Stepwise substitution in a minibinder against ribokinase

The target was ribokinase from Coriobacteriia; the sequence used may be a single domain of the protein.

Target sequence: MADRGIVAVFGSMNMDLSVACERMPRAGETVGGSGFITNAGGKGANQAVAAARMGVRTCMIGAVGRDAFGDVLVAGLQDAGVDCDFVARRDDVETGTATIIRCESDNRIVLSPGANHALAGEDVACALRRLVADGLDGDANDIAPAAGSVFIAQGECGLMATAAALSCAHRLGFYTVFNPAPACELPAEAWPAVDLVCPNETECQALTGILPADDASCVAALNALLAKGAGAAVITLGGAGSVTFGDGGELLRMPALSSTVVDTTAAGDTFIGALAAARLKGLPLFECMAAGARASAVTVSRLGAQQSIPTRAEVEHWFC

Starting binder, the first parent sequence: MTPGEQLFLLEKNTKLVREAVRRFREEYADDPDAQKIIVDPAELEGEHIVITVYGGDKEDVFRF

Folding the sequences together gives this model.
Amino acid sequence: MADRGIVAVFGSMNMDLSVACERMPRAGETVGGSGFITNAGGKGANQAVAAARMGVRTCMIGAVGRDAFGDVLVAGLQDAGVDCDFVARRDDVETGTATIIRCESDNRIVLSPGANHALAGEDVACALRRLVADGLDGDANDIAPAAGSVFIAQGECGLMATAAALSCAHRLGFYTVFNPAPACELPAEAWPAVDLVCPNETECQALTGILPADDASCVAALNALLAKGAGAAVITLGGAGSVTFGDGGELLRMPALSSTVVDTTAAGDTFIGALAAARLKGLPLFECMAAGARASAVTVSRLGAQQSIPTRAEVEHWFC
Amino acid sequence: MTPGEQLFLLEKNTKLVREAVRRFREEYADDPDAQKIIVDPAELEGEHIVITVYGGDKEDVFRF
């Protein structure tokens, strides 16, 4: 059963372009910089890599430009074991980028969504229907119906496309996970199609007006997320772990595991992808959060974004 | 705490939390305010796993 299921991710693929300078340029100014680097990123890509590296079948739905950055991003996903058959290569728009200017005490980011906004909800729905239909039409018989399968979306590909994709995935029978990162409000009618909403604490505050800090505010925030119509809610709290409601409505806390914190860049995406992989394997929600916590602990202990995301074997070895 | 101890607590937390909550609900079944339950993360106390459950003004500590 689990070996026929899939984690399908609709989301962003970005090339991050980063350069350091001594101070931020003023209007009209040209300053010298150093340490130019590029990194593969995008929350969709990171969450797909995280799920694939946990050893589950993973498919990316998204778009890049027909350009060198798009080629690098797709190759990186394929190297991580992500199926990219549903990544569109667009001639009419460039690959998404984030331009990052780093100064000692001030970082600034200009985001060009590019191709990440190129898919409409119907494009994603078509990809999902083809993914399911290929399991029914001969040689793709090992693609299972959506039973046990997970669909993940975030806030980087356009709200209307994302809402429509969640609704379609839900109707098809996927377990739908919405990561509202960066913070974004779905249309009211879309929330019942979200089986699990998973924000961090600042995204939770943006969505609910409540910053989860203590037991009472965590309860209030979880209730506010459920009142939108989501089937379940998990809030990540960084070093304080994560919270959810148990089956009886009790507040449950999953602790963060102790590790030396080196780089938190991909921690949230690792948590989501590992959670999804555990859900595909049939684990109940609190145990899926444990899988997320284990994988995130490894991610934060090492440098990088996508490259810090562990495999299942690395997670198992780390905790031996 | 060692990585092995952290993993042990993480694995036990899910099952023991369910049992601790079951016992708490049974003990305070007649108190509606005690049904608003909060569970602390599991801790080690010697060789026992300790789970603290709150409900309203009630608190119980369960040792496993």

No binding measurement supports any outcome below: the structures and the outcomes alike were computed, and they are predictions.

1. The first step was the substitution L10R in the binder's first helix. In the parent sequence, L10 lay against target residues M254, L257, A290 and R294, a largely nonpolar patch with one basic residue at its edge. The binder was changed by L10R, and what was predicted to follow for binding was a severe impairment. The starting design therefore remained the parent sequence. No reliable placement was predicted for R10, so its new contacts cannot be described. A likely reason is that a long, charged side chain suits this nonpolar patch poorly, and that target R294 would repel it.

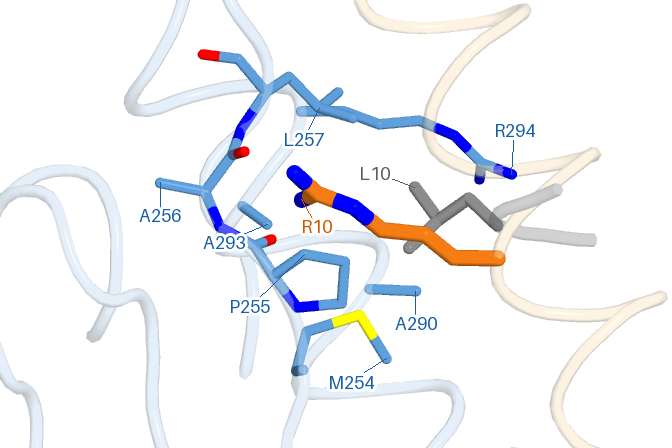
Close-up of L10R laid onto the parent's pose, with the old side chain in gray, the new one in orange and target residues including M254, L257, A290 and R294 in blue. In every panel, a dashed line is a polar contact in that particular model; the description keeps to bonds found in a majority of the models.

2. The next step, I37P, fell in the binder loop that runs alongside the target strand containing E250 and L251. I37 touched target E250 with its side chain, while its backbone hydrogen-bonded to the backbone of L251. With I37P, binding was predicted to improve clearly over the parent sequence, and the substitution was carried forward. P37 kept both contacts, and the neighbouring binder residue K36 now also rested against target G249. That small addition is the only visible gain, and it may not account for the whole improvement.

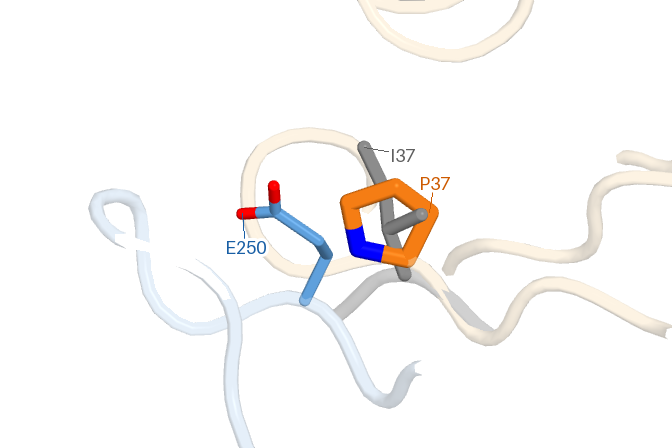
Close-up of I37P beside target residue E250.

3. V39F was then tried in the same loop. V39 sat against target L252, and its backbone hydrogen-bonded to the backbone of L251. Against the target, the V39F variant was predicted to perform far worse than the parent sequence, which was left unchanged. The model gave no trustworthy position for F39. The larger aromatic ring was probably too bulky for a place that valine had filled.

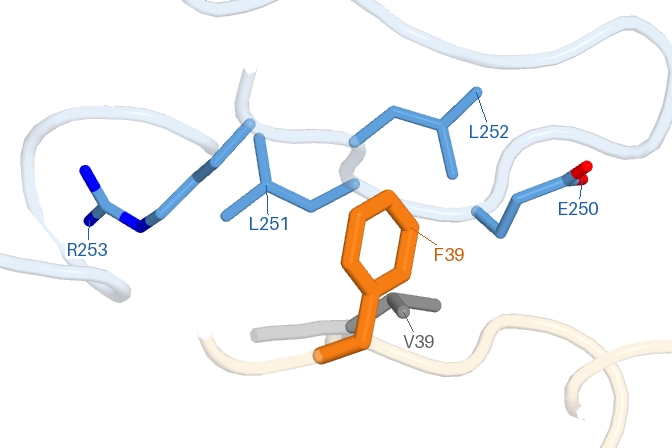
Close-up of V39F laid onto the parent's pose, near target residues E250, L251, L252 and R253.

4. V21R placed a basic residue on the binder helix where V21 had rested against target E250. For the V21R variant, the predicted binding affinity declined sharply, and V21 was retained. The pose of R21 was too uncertain to interpret. Opposite charge alone would have favoured arginine beside E250, so charge does not explain the loss; the much greater size of the side chain is a more plausible cause.

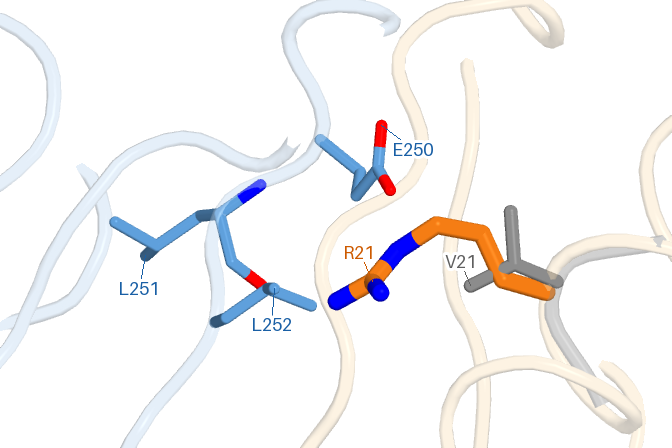
Close-up of V21R laid onto the parent's pose, near target residues E250, L251 and L252.

5. Y54R altered the second strand of the binder, at a position where Y54 had made no lasting contact with the target. In silico, Y54R was expected to raise affinity for the target by a clear margin, and it was carried forward together with I37P. R54 formed a salt bridge with target D215. The new pairing of opposite charges, where there had been no contact, is the likely source of the gain.

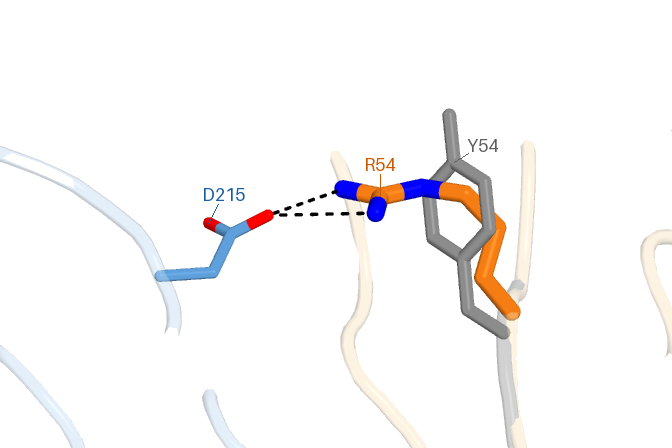
Close-up of Y54R beside target residue D215.

6. N13L exchanged a polar helix residue for a nonpolar one. N13 had only grazed target residues R253, M254, P255 and F286. The binder was changed by N13L, and the predicted consequence for binding was a severe impairment, so N13 was kept. This was not for want of contact: L13 lay more firmly against M254, P255 and F286. Elsewhere, binder P41 lost its contact with P255. That loss may have contributed, but the contacts do not really explain so large a decline.

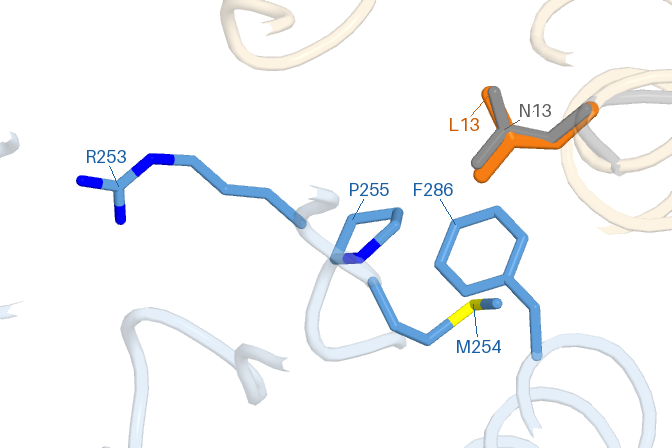
Close-up of N13L near target residues R253, M254, P255 and F286.

7. P41A shortened a side chain in the binder loop, where P41 touched target residues R253 and P255. With P41A, binding was predicted to deteriorate plainly relative to the parent sequence, and the substitution was not adopted. A41 still met P255 but no longer reached R253. The smaller side chain probably covered too little of the target surface.

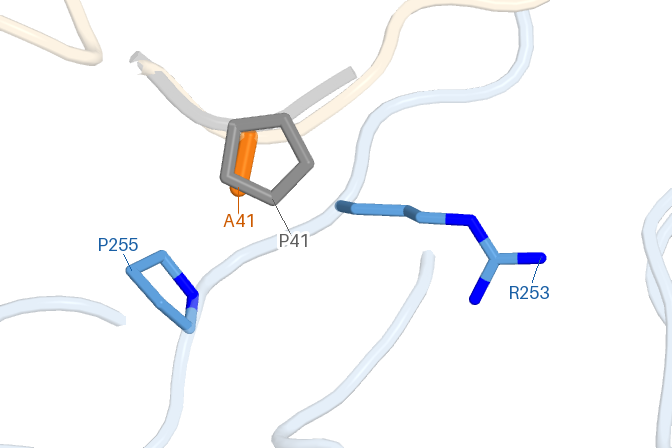
Close-up of P41A near target residues R253 and P255.

8. R25F removed a charged residue from the far end of the binder helix. The side chain of R25 had hydrogen-bonded to the backbone of target G248 and formed a salt bridge with E250. Against the target, the R25F variant was predicted to perform far worse than the parent sequence, and R25 stayed. F25 made only slight contact with G248 and E250. Binder T14 gained a hydrogen bond to E287 and binder V39 a contact with E250, but neither made up the deficit. Phenylalanine is large but uncharged, and so could not replace the lost salt bridge.

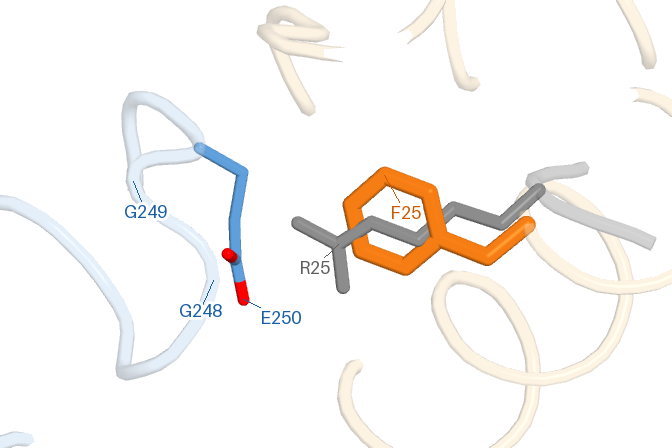
Close-up of R25F near target residues G248, G249 and E250.

9. P37A returned to the loop position where proline had been accepted. P37 touched target E250 and hydrogen-bonded through its backbone to the backbone of L251. For the P37A variant, the predicted binding affinity declined plainly, and proline was retained. A37 preserved the backbone hydrogen bond but lost the contact with E250, and binder K36 came away from G249. The smaller alanine side chain probably left this edge of the interface less well covered.

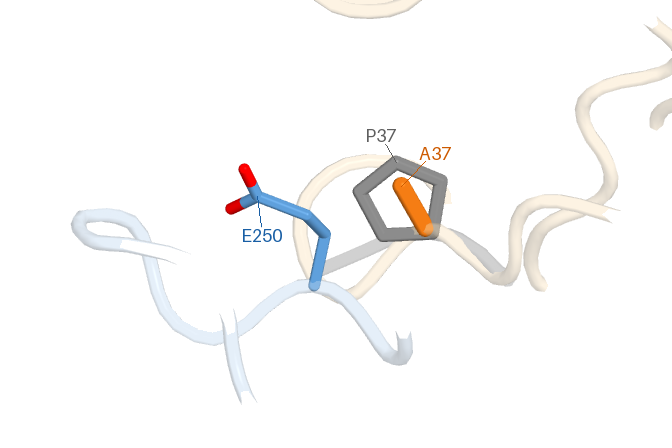
Close-up of P37A beside target residue E250.

10. R54V tested the arginine accepted earlier on the second strand, which formed a salt bridge with target D215. In silico, R54V was expected to lower affinity for the target by a clear margin, and R54 was kept. V54 made no stable contact with the target. An uncharged valine cannot pair with the acidic D215, which is consistent with the loss.

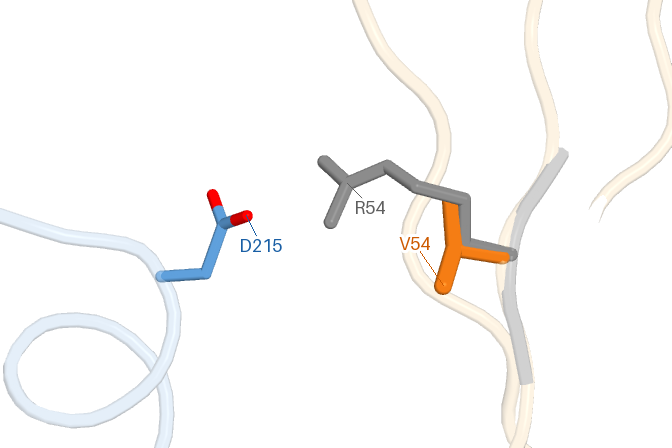
Close-up of R54V beside target residue D215.

11. G55S added a small polar side chain next to R54 on the same binder strand. G55 had no stable contact with the target. The binder was changed by G55S, and what was predicted to follow for binding was no appreciable net effect; the parent sequence was left as it stood. S55 likewise made no stable contact, and its distance from the target probably explains the indifference.

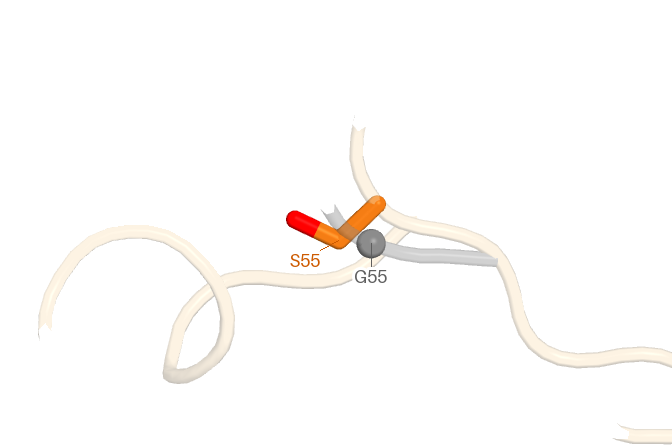
Close-up of G55S, with no target residue near enough to be drawn.

12. E11R reversed a charge on the binder helix, where E11 had formed a salt bridge with target R294. With E11R, binding was predicted to deteriorate severely relative to the parent sequence, and E11 was kept. No dependable pose was obtained for R11. The likely reason is that an attraction between opposite charges was replaced by repulsion between two basic residues.

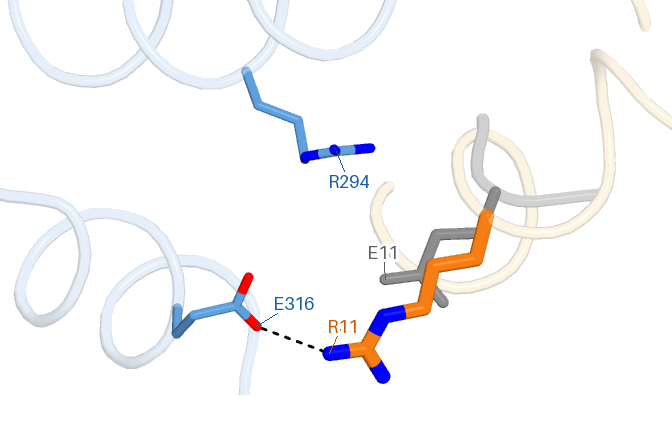
Close-up of E11R near target residues R294 and E316.

13. R25L tried an aliphatic residue where R25 bonded to the backbone of target G248 and paired with E250. Against the target, the R25L variant was predicted to perform far worse than the parent sequence, which again stood. L25 kept no stable contact with the target. As with phenylalanine at this position, a nonpolar side chain offered nothing to pair with the charge on E250.

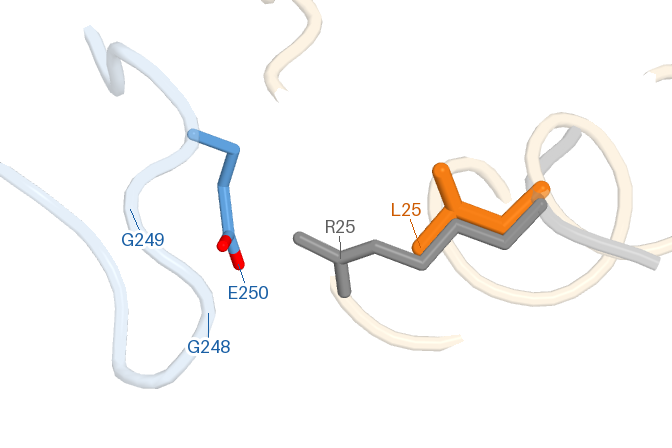
Close-up of R25L near target residues G248, G249 and E250.

14. P41V placed a branched side chain in the loop where P41 met target residues R253 and P255. For the P41V variant, the predicted binding affinity declined sharply, and proline was kept. The position of V41 could not be predicted with confidence. Valine is similar to proline in size and polarity, so neither property readily explains the loss, and the cause remains open.

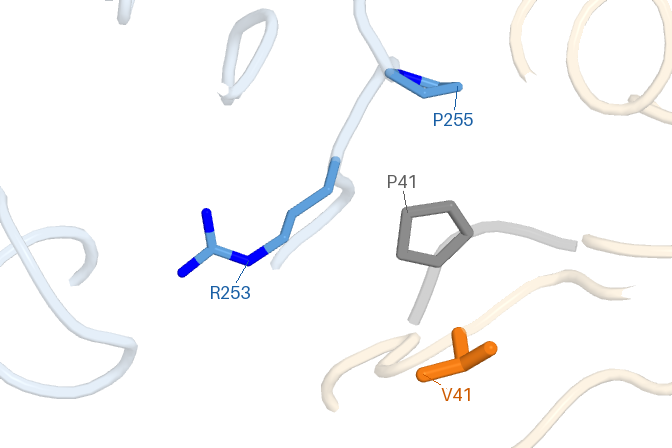
Close-up of P41V laid onto the parent's pose, near target residues R253 and P255.

15. R18V removed a basic residue from the middle of the binder helix, where R18 had formed a salt bridge with target E287. In silico, R18V was not expected to alter affinity for the target appreciably, and R18 was retained. V18 made no stable contact. The lost salt bridge probably contributed little to the predicted binding.

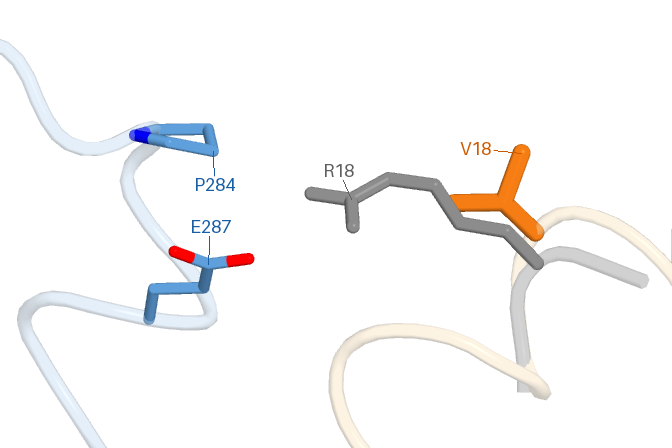
Close-up of R18V near target residues P284 and E287.

The best design overall was thus the starting binder with I37P/Y54R, and its predicted binding was far better than that of the starting design.

Final binder: MTPGEQLFLLEKNTKLVREAVRRFREEYADDPDAQKPIVDPAELEGEHIVITVRGGDKEDVFRF

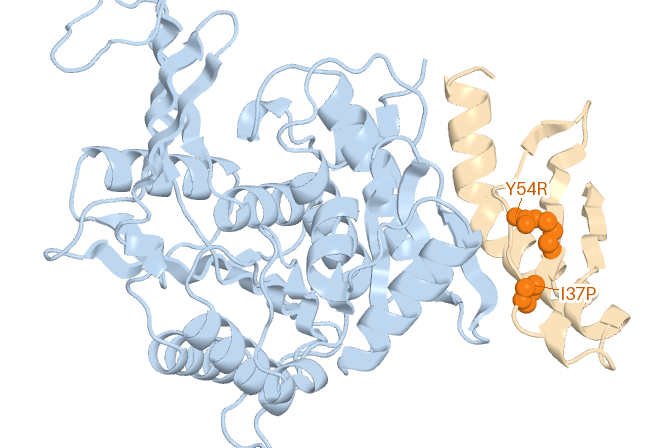
The whole final complex, with the target in pale blue, the binder in pale orange and the side chains that differ from the starting design as orange spheres.

What this target wants from a binder

The predictions favor a helix that presents a nonpolar residue at position 10 to M254, L257 and A290, and a compact nonpolar one at position 21 beside E250. They also favor charges matched to the target: an acid at position 11 for R294, and arginine at position 25 for E250 and the backbone of G248. Phenylalanine and leucine both failed at position 25, so nonpolar bulk is a poor substitute there.

In the loop, proline was favored at position 37 over isoleucine and alanine, and at position 41 over alanine and valine, although the contacts only partly show why. Position 39 favored valine over phenylalanine. On the second strand, arginine at position 54 was favored over tyrosine and valine, most likely because it pairs with D215.

The predictions advise against reversing the charge that faces R294, enlarging the side chains at positions 21 and 39, and assuming that more nonpolar contact always helps, since N13L gained contact and still lost ground. Positions 18 and 55 tolerated the one change tried at each. Binder residues P3, Q6, L7 and I38 also touch the target but were never varied, so their importance remains untested.